# Substitutions in an antibody Fv against a Bacteroidota cytoplasmic protein

The site on this cytoplasmic protein from Bacteroidota poses a mixed chemical problem: aromatic and aliphatic side chains lie beside carboxylates and exposed loop backbone. A binder must cover the nonpolar surface without stripping water from polar groups and leaving them unpaired.

Target sequence: MAYLEHAHKASSSHRAEMEDSTSCGCFYCLATFTPIEIVEWIDEPNGGETAICPKCGIDSVLSSKYPIADPIFLREMNAYWF

Starting Fv: VH: QVQLQESGPGLVKPSETLSLTCTVSGFKVRSGLVHWVRQAPGKGLEWLGVIKGNRKQRYNTPFTSRLTISVDTSKNQFSLKLSSVTAADTAVYYCARLAKGDGWHWGQGTLVTVSS VL: EIVLTQSPDFQSVTPKEKVTITCRASQSDEGNFHWYQQKPDQSPKLLIKHVSTFMSGIPSRFSGSGSGTDFTLTINSLEAEDAATYYCQQEDGFRWTFGQGTKLEIK

All structures and changes in binding described here are computed predictions rather than measurements. HC and LC denote the binder's heavy and light chains, each numbered sequentially rather than by an antibody convention. Each round is compared with the current lead, initially the starting Fv.

## Round 1: HC Lys52→Met and HC Lys100→Phe

HC Lys52, in CDR-H2, grazes target Lys55, Cys56 and Gly57. HC Lys100, in CDR-H3, lies against target His8, Phe27, Asp59 and Phe82 and hydrogen-bonds to target Ser11 and the Ser11 and Asp59 backbones.

The double substitution ranks worse and is set aside. The variant cannot be placed reliably on the target, so its contacts are unknown. Phenylalanine cannot supply lysine's side-chain hydrogen bonds, a possible cost, but the two effects are not separated.

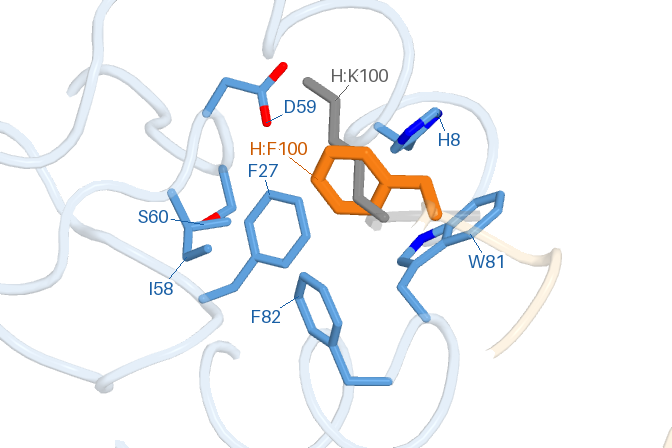
HC Lys100→Phe, with the old side chain in gray, the new one in orange and target residues, including His8, Phe27, Asp59 and Phe82, in blue. The close-ups each come from a single predicted structure, whose polar contacts are dashed; the text goes by what most predictions agree on, which may be fewer bonds.

## Round 2: HC Ser31→Pro

HC Ser31, in CDR-H1, rests against target Asp59 and hydrogen-bonds to it.

Predicted binding is far stronger, and the variant becomes the current lead. Proline makes no persistent target contact, but the Fv shifts. Salt bridges join HC Arg30 to target Asp59 and HC Lys52 to target Glu40, and HC Asn54 meets target Ile52. Some packing by HC Leu33, LC Lys49 and LC His50 is lost. Proline probably acts indirectly, restricting the loop to a shape that favors charge pairing.

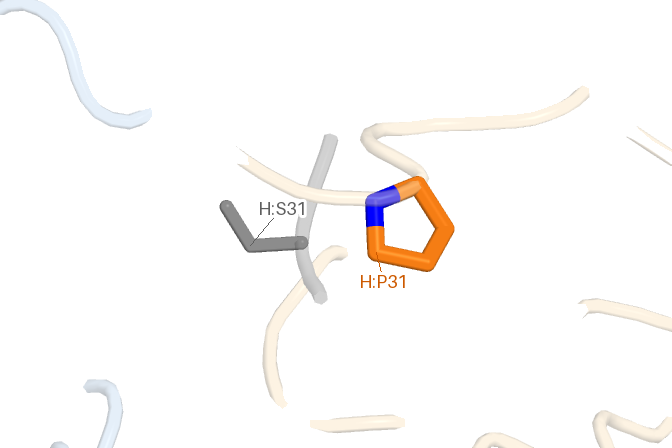
HC Ser31→Pro, with the old binder superimposed on the new pose.

## Round 3: HC Asn54→Met

In CDR-H2, HC Asn54 sits against target Ile52.

Methionine scores below the current lead and is not kept. Its backbone hydrogen-bonds to target Glu40, but the pose moves, breaking the HC Lys52 salt bridge and separating HC Lys100 from target Phe27 and HC Trp104 from target Tyr28. A long nonpolar side chain may fit poorly beside this acidic edge.

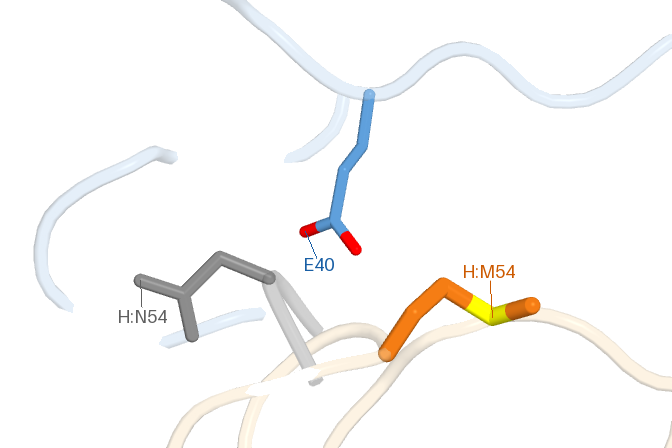
HC Asn54→Met near target Glu40, with the old binder overlaid on the new pose.

## Round 4: HC Leu98→Gly

HC Leu98, in CDR-H3, contacts a hydrophobic cluster formed by target Tyr28, Ile58 and Phe82.

Predicted affinity is far lower, so leucine stays. Glycine has no lasting contact with the target. Removing the side chain likely leaves a cavity over the cluster and may also loosen the loop.

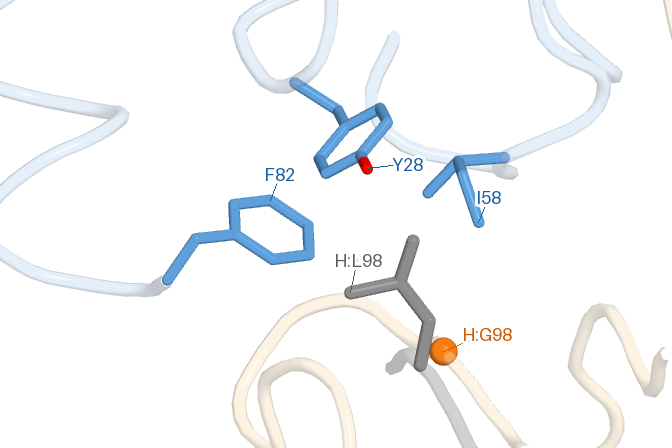
HC Leu98→Gly beside target Tyr28, Ile58 and Phe82.

## Round 5: HC Gly103→Ile

HC Gly103, also in CDR-H3, only brushes target Trp81 and Phe82.

This variant ranks far worse and is dropped. Isoleucine finds no stable contact, and the Fv is displaced. HC Gly101 loses its backbone hydrogen bond with target Trp81, while CDR-H2 loses contacts with target Glu40 and Ile52. The position probably needs glycine's small size or backbone freedom.

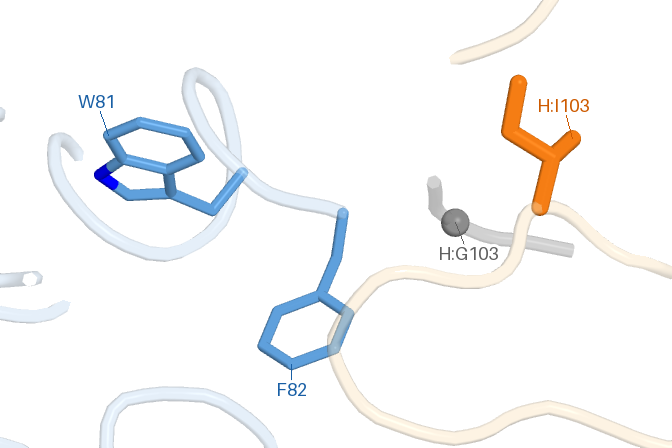
HC Gly103→Ile with target Trp81 and Phe82.

## Round 6: HC Asn54→Val

A branched, nonpolar side chain replaces HC Asn54, which touches target Ile52.

With valine, predicted binding is far weaker, and asparagine is retained. The valine backbone hydrogen-bonds to target Glu40 in a shifted pose. HC Lys52 loses its salt bridge, and HC Lys100 loses a hydrogen bond to target Ser12 and a salt bridge to target Asp59. Together with methionine, this suggests that asparagine's polarity or backbone preferences help position the Fv.

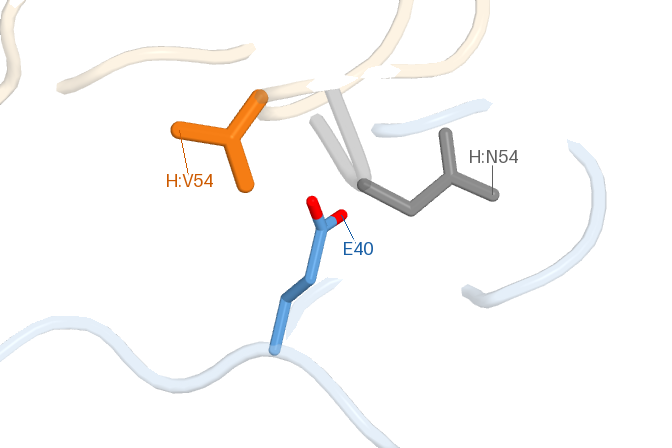
HC Asn54→Val near target Glu40, with the old binder aligned to the new pose.

## Round 7: HC Leu98→Ile

HC Leu98, lying against target Tyr28, Ile58 and Phe82, is exchanged for its isomer.

The variant scores above the current lead and replaces it. Isoleucine touches the same residues, while HC Asn54 gains a hydrogen bond to target Glu40 and LC His50 reaches target Leu30. Branching nearer the backbone may fit the cluster more closely or steady CDR-H3.

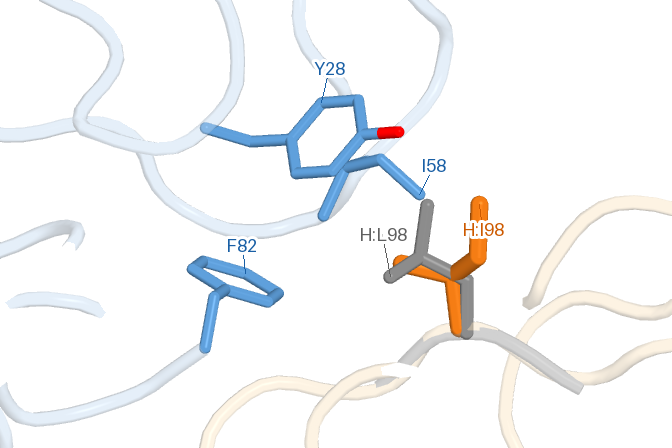
HC Leu98→Ile among target Tyr28, Ile58 and Phe82.

## Round 8: HC Gly32→Asp

HC Gly32, in CDR-H1, makes no sustained contact with the target.

Aspartate ranks worse and is not carried forward. Its carboxylate sits close to that of target Asp59, making charge repulsion the likely cause. Contacts from HC Asn54 to target Ile52, HC Lys100 to target Ser12 and HC Trp104 to target Phe82 also disappear.

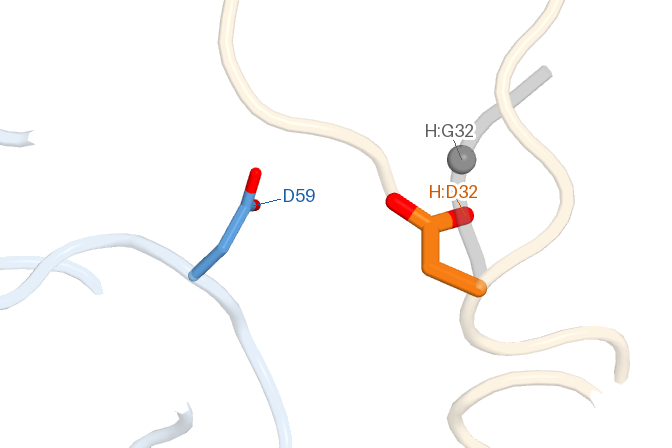
HC Gly32→Asp and target Asp59.

## Round 9: LC His50→Thr

LC His50, in CDR-L2, hydrogen-bonds to the backbone of target Tyr28 and leans on target Leu30.

Predicted affinity is essentially unchanged, and the current lead stands. Threonine keeps neither interaction, which suggests that these contacts contribute little net binding energy.

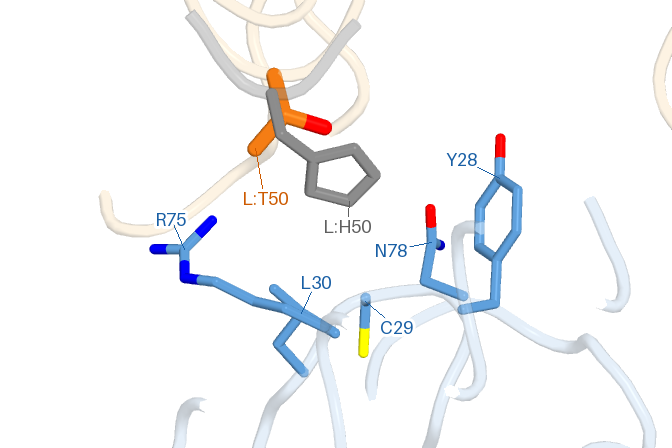
LC His50→Thr near target Tyr28, Leu30, Arg75 and Asn78.

## Round 10: HC Val34→Trp

HC Val34, in CDR-H1, has no regular partner on the target.

The variant scores level with the current lead, so valine remains. Tryptophan does not engage the target either, but the pose changes. HC Pro31 meets target Asp59 and HC Leu33 moves from target Gly57 to target Tyr28, while HC Lys52 and HC Asn54 lose their bonds to target Glu40. The gains and losses may roughly cancel.

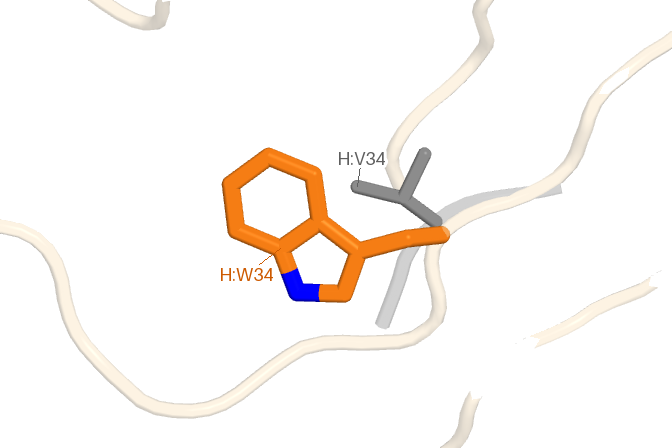
HC Val34→Trp, with the old binder superimposed on the new pose.

## Round 11: HC Gly101→Tyr

HC Gly101, in CDR-H3, forms a backbone-to-backbone hydrogen bond with target Trp81.

Predicted binding is about the same, and glycine is kept. The bond gives way to tyrosine packing against target His8, which also gains a hydrogen bond with the HC Lys100 backbone. One set of interactions appears to compensate for the other.

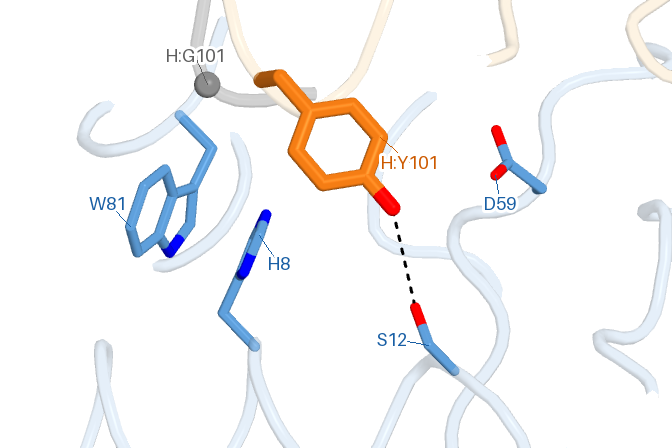
HC Gly101→Tyr with target His8, Ser12, Asp59 and Trp81.

## Round 12: HC Ile98→Met

HC Ile98 covers target Tyr28, Ile58 and Phe82.

Methionine gives lower predicted affinity and is discarded. It only skims target Tyr28 and Ile58, and neither it nor HC Trp104 stays against target Phe82. Hydrophobicity alone seems insufficient: a flexible, unbranched chain probably fills this space less well than leucine or isoleucine.

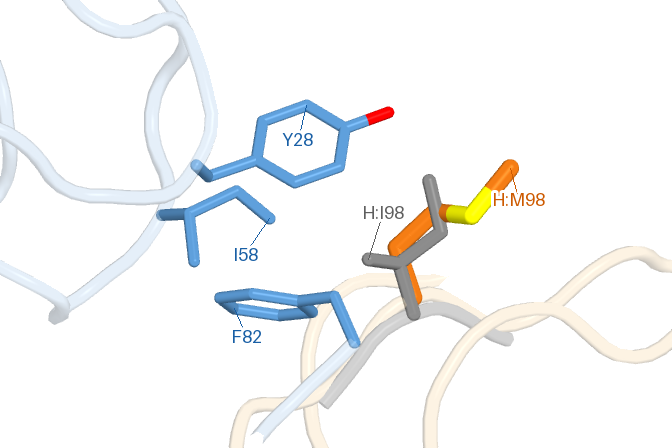
HC Ile98→Met beside target Tyr28, Ile58 and Phe82.

## Round 13: HC Lys52→Gly

HC Lys52 forms a salt bridge with target Glu40.

Glycine ranks about equally, leaving the current lead in place. The position no longer contacts the target, while HC Lys100 picks up target Ser60. The salt bridge may barely repay the cost of desolvating and immobilizing the lysine.

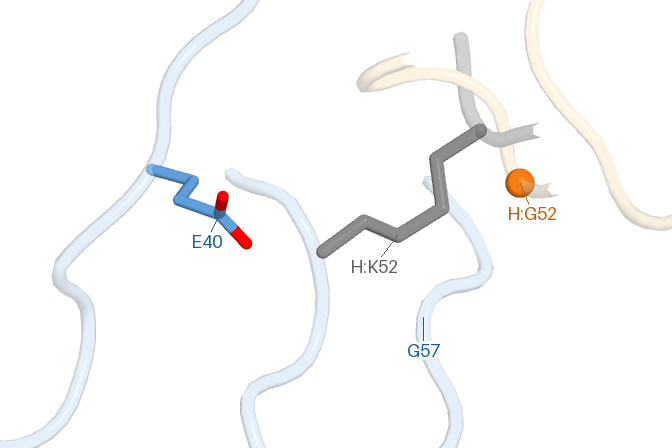
HC Lys52→Gly near target Glu40 and Gly57.

## Round 14: HC Lys52→Asn and HC Lys100→Arg

HC Lys52 pairs with target Glu40. HC Lys100 forms a salt bridge with target Asp59, hydrogen-bonds to target Ser11 and Ser12, and lies along target His8, Phe27 and Phe82.

Predicted affinity is higher, and both substitutions enter the current lead. HC Asn52 hydrogen-bonds to target Glu40, against which HC Asn54 and HC Lys56 now pack. HC Asn54 also bonds to the backbone of target Trp41. HC Arg100 preserves the salt bridge, adding a hydrogen bond to target His8 and contact with target Ser60. A closer CDR-H2 fit and arginine's broader hydrogen-bonding group could each help, but this round cannot apportion the gain.

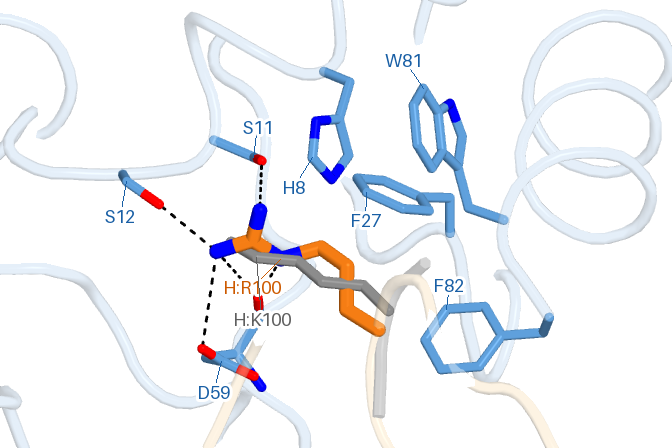
HC Lys100→Arg among target residues including His8, Ser11, Ser12 and Asp59.

## Round 15: HC Asn52→Lys

HC Asn52, hydrogen-bonded to target Glu40, returns to lysine while HC Arg100 remains.

The reversion scores below the current lead and is not adopted. The salt bridge returns, but HC Asn54 and HC Lys56 no longer pack against target Glu40, and the bond to target Trp41 is lost. Asparagine therefore contributes in this background, probably because its shorter side chain lets its neighbors approach. Arginine's separate contribution remains unresolved.

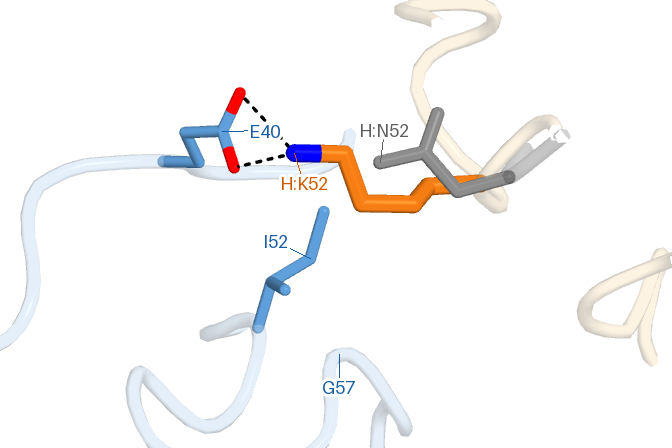
HC Asn52→Lys with target Glu40, Ile52 and Gly57.

## The resulting design and what the predictions favor

The best design comes from round 14 and ranks far better than the start. It carries HC Ser31→Pro, HC Lys52→Asn, HC Leu98→Ile and HC Lys100→Arg, and its interface is predicted with confidence.

Final Fv: VH: QVQLQESGPGLVKPSETLSLTCTVSGFKVRPGLVHWVRQAPGKGLEWLGVINGNRKQRYNTPFTSRLTISVDTSKNQFSLKLSSVTAADTAVYYCARIARGDGWHWGQGTLVTVSS VL: EIVLTQSPDFQSVTPKEKVTITCRASQSDEGNFHWYQQKPDQSPKLLIKHVSTFMSGIPSRFSGSGSGTDFTLTINSLEAEDAATYYCQQEDGFRWTFGQGTKLEIK

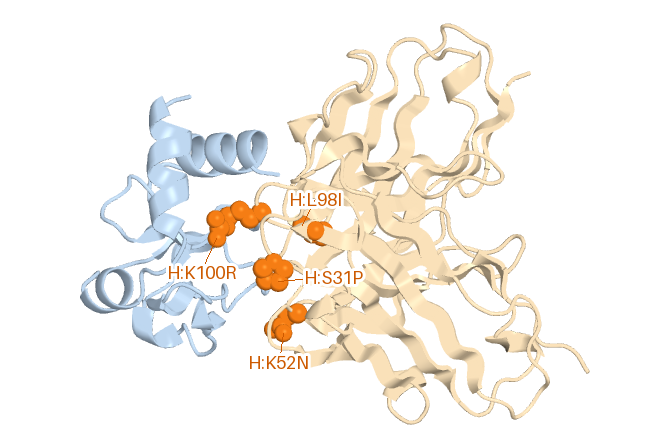
The whole final complex, with the target in pale blue, the binder in pale orange and side chains that differ from the start as orange spheres.

The predictions favor a branched aliphatic residue at HC position 98, preferably isoleucine, against target Tyr28, Ile58 and Phe82. Around this core, the favored design meets target Asp59 with positive charge from HC Arg30 and HC Arg100, and target Glu40 with the compact amides of HC Asn52 and HC Asn54, supported by HC Lys56. HC Pro31 and HC Gly103 are preferred, apparently for loop shape. LC Glu91 and LC Phe94 also contact the target, but their importance is untested.

Individual substitutions at HC Val34, HC Gly101 and LC His50 are tolerated without benefit. The predictions disfavor glycine or methionine at HC position 98, nonpolar replacements for HC Asn54, bulk at HC position 103 and negative charge beside target Asp59.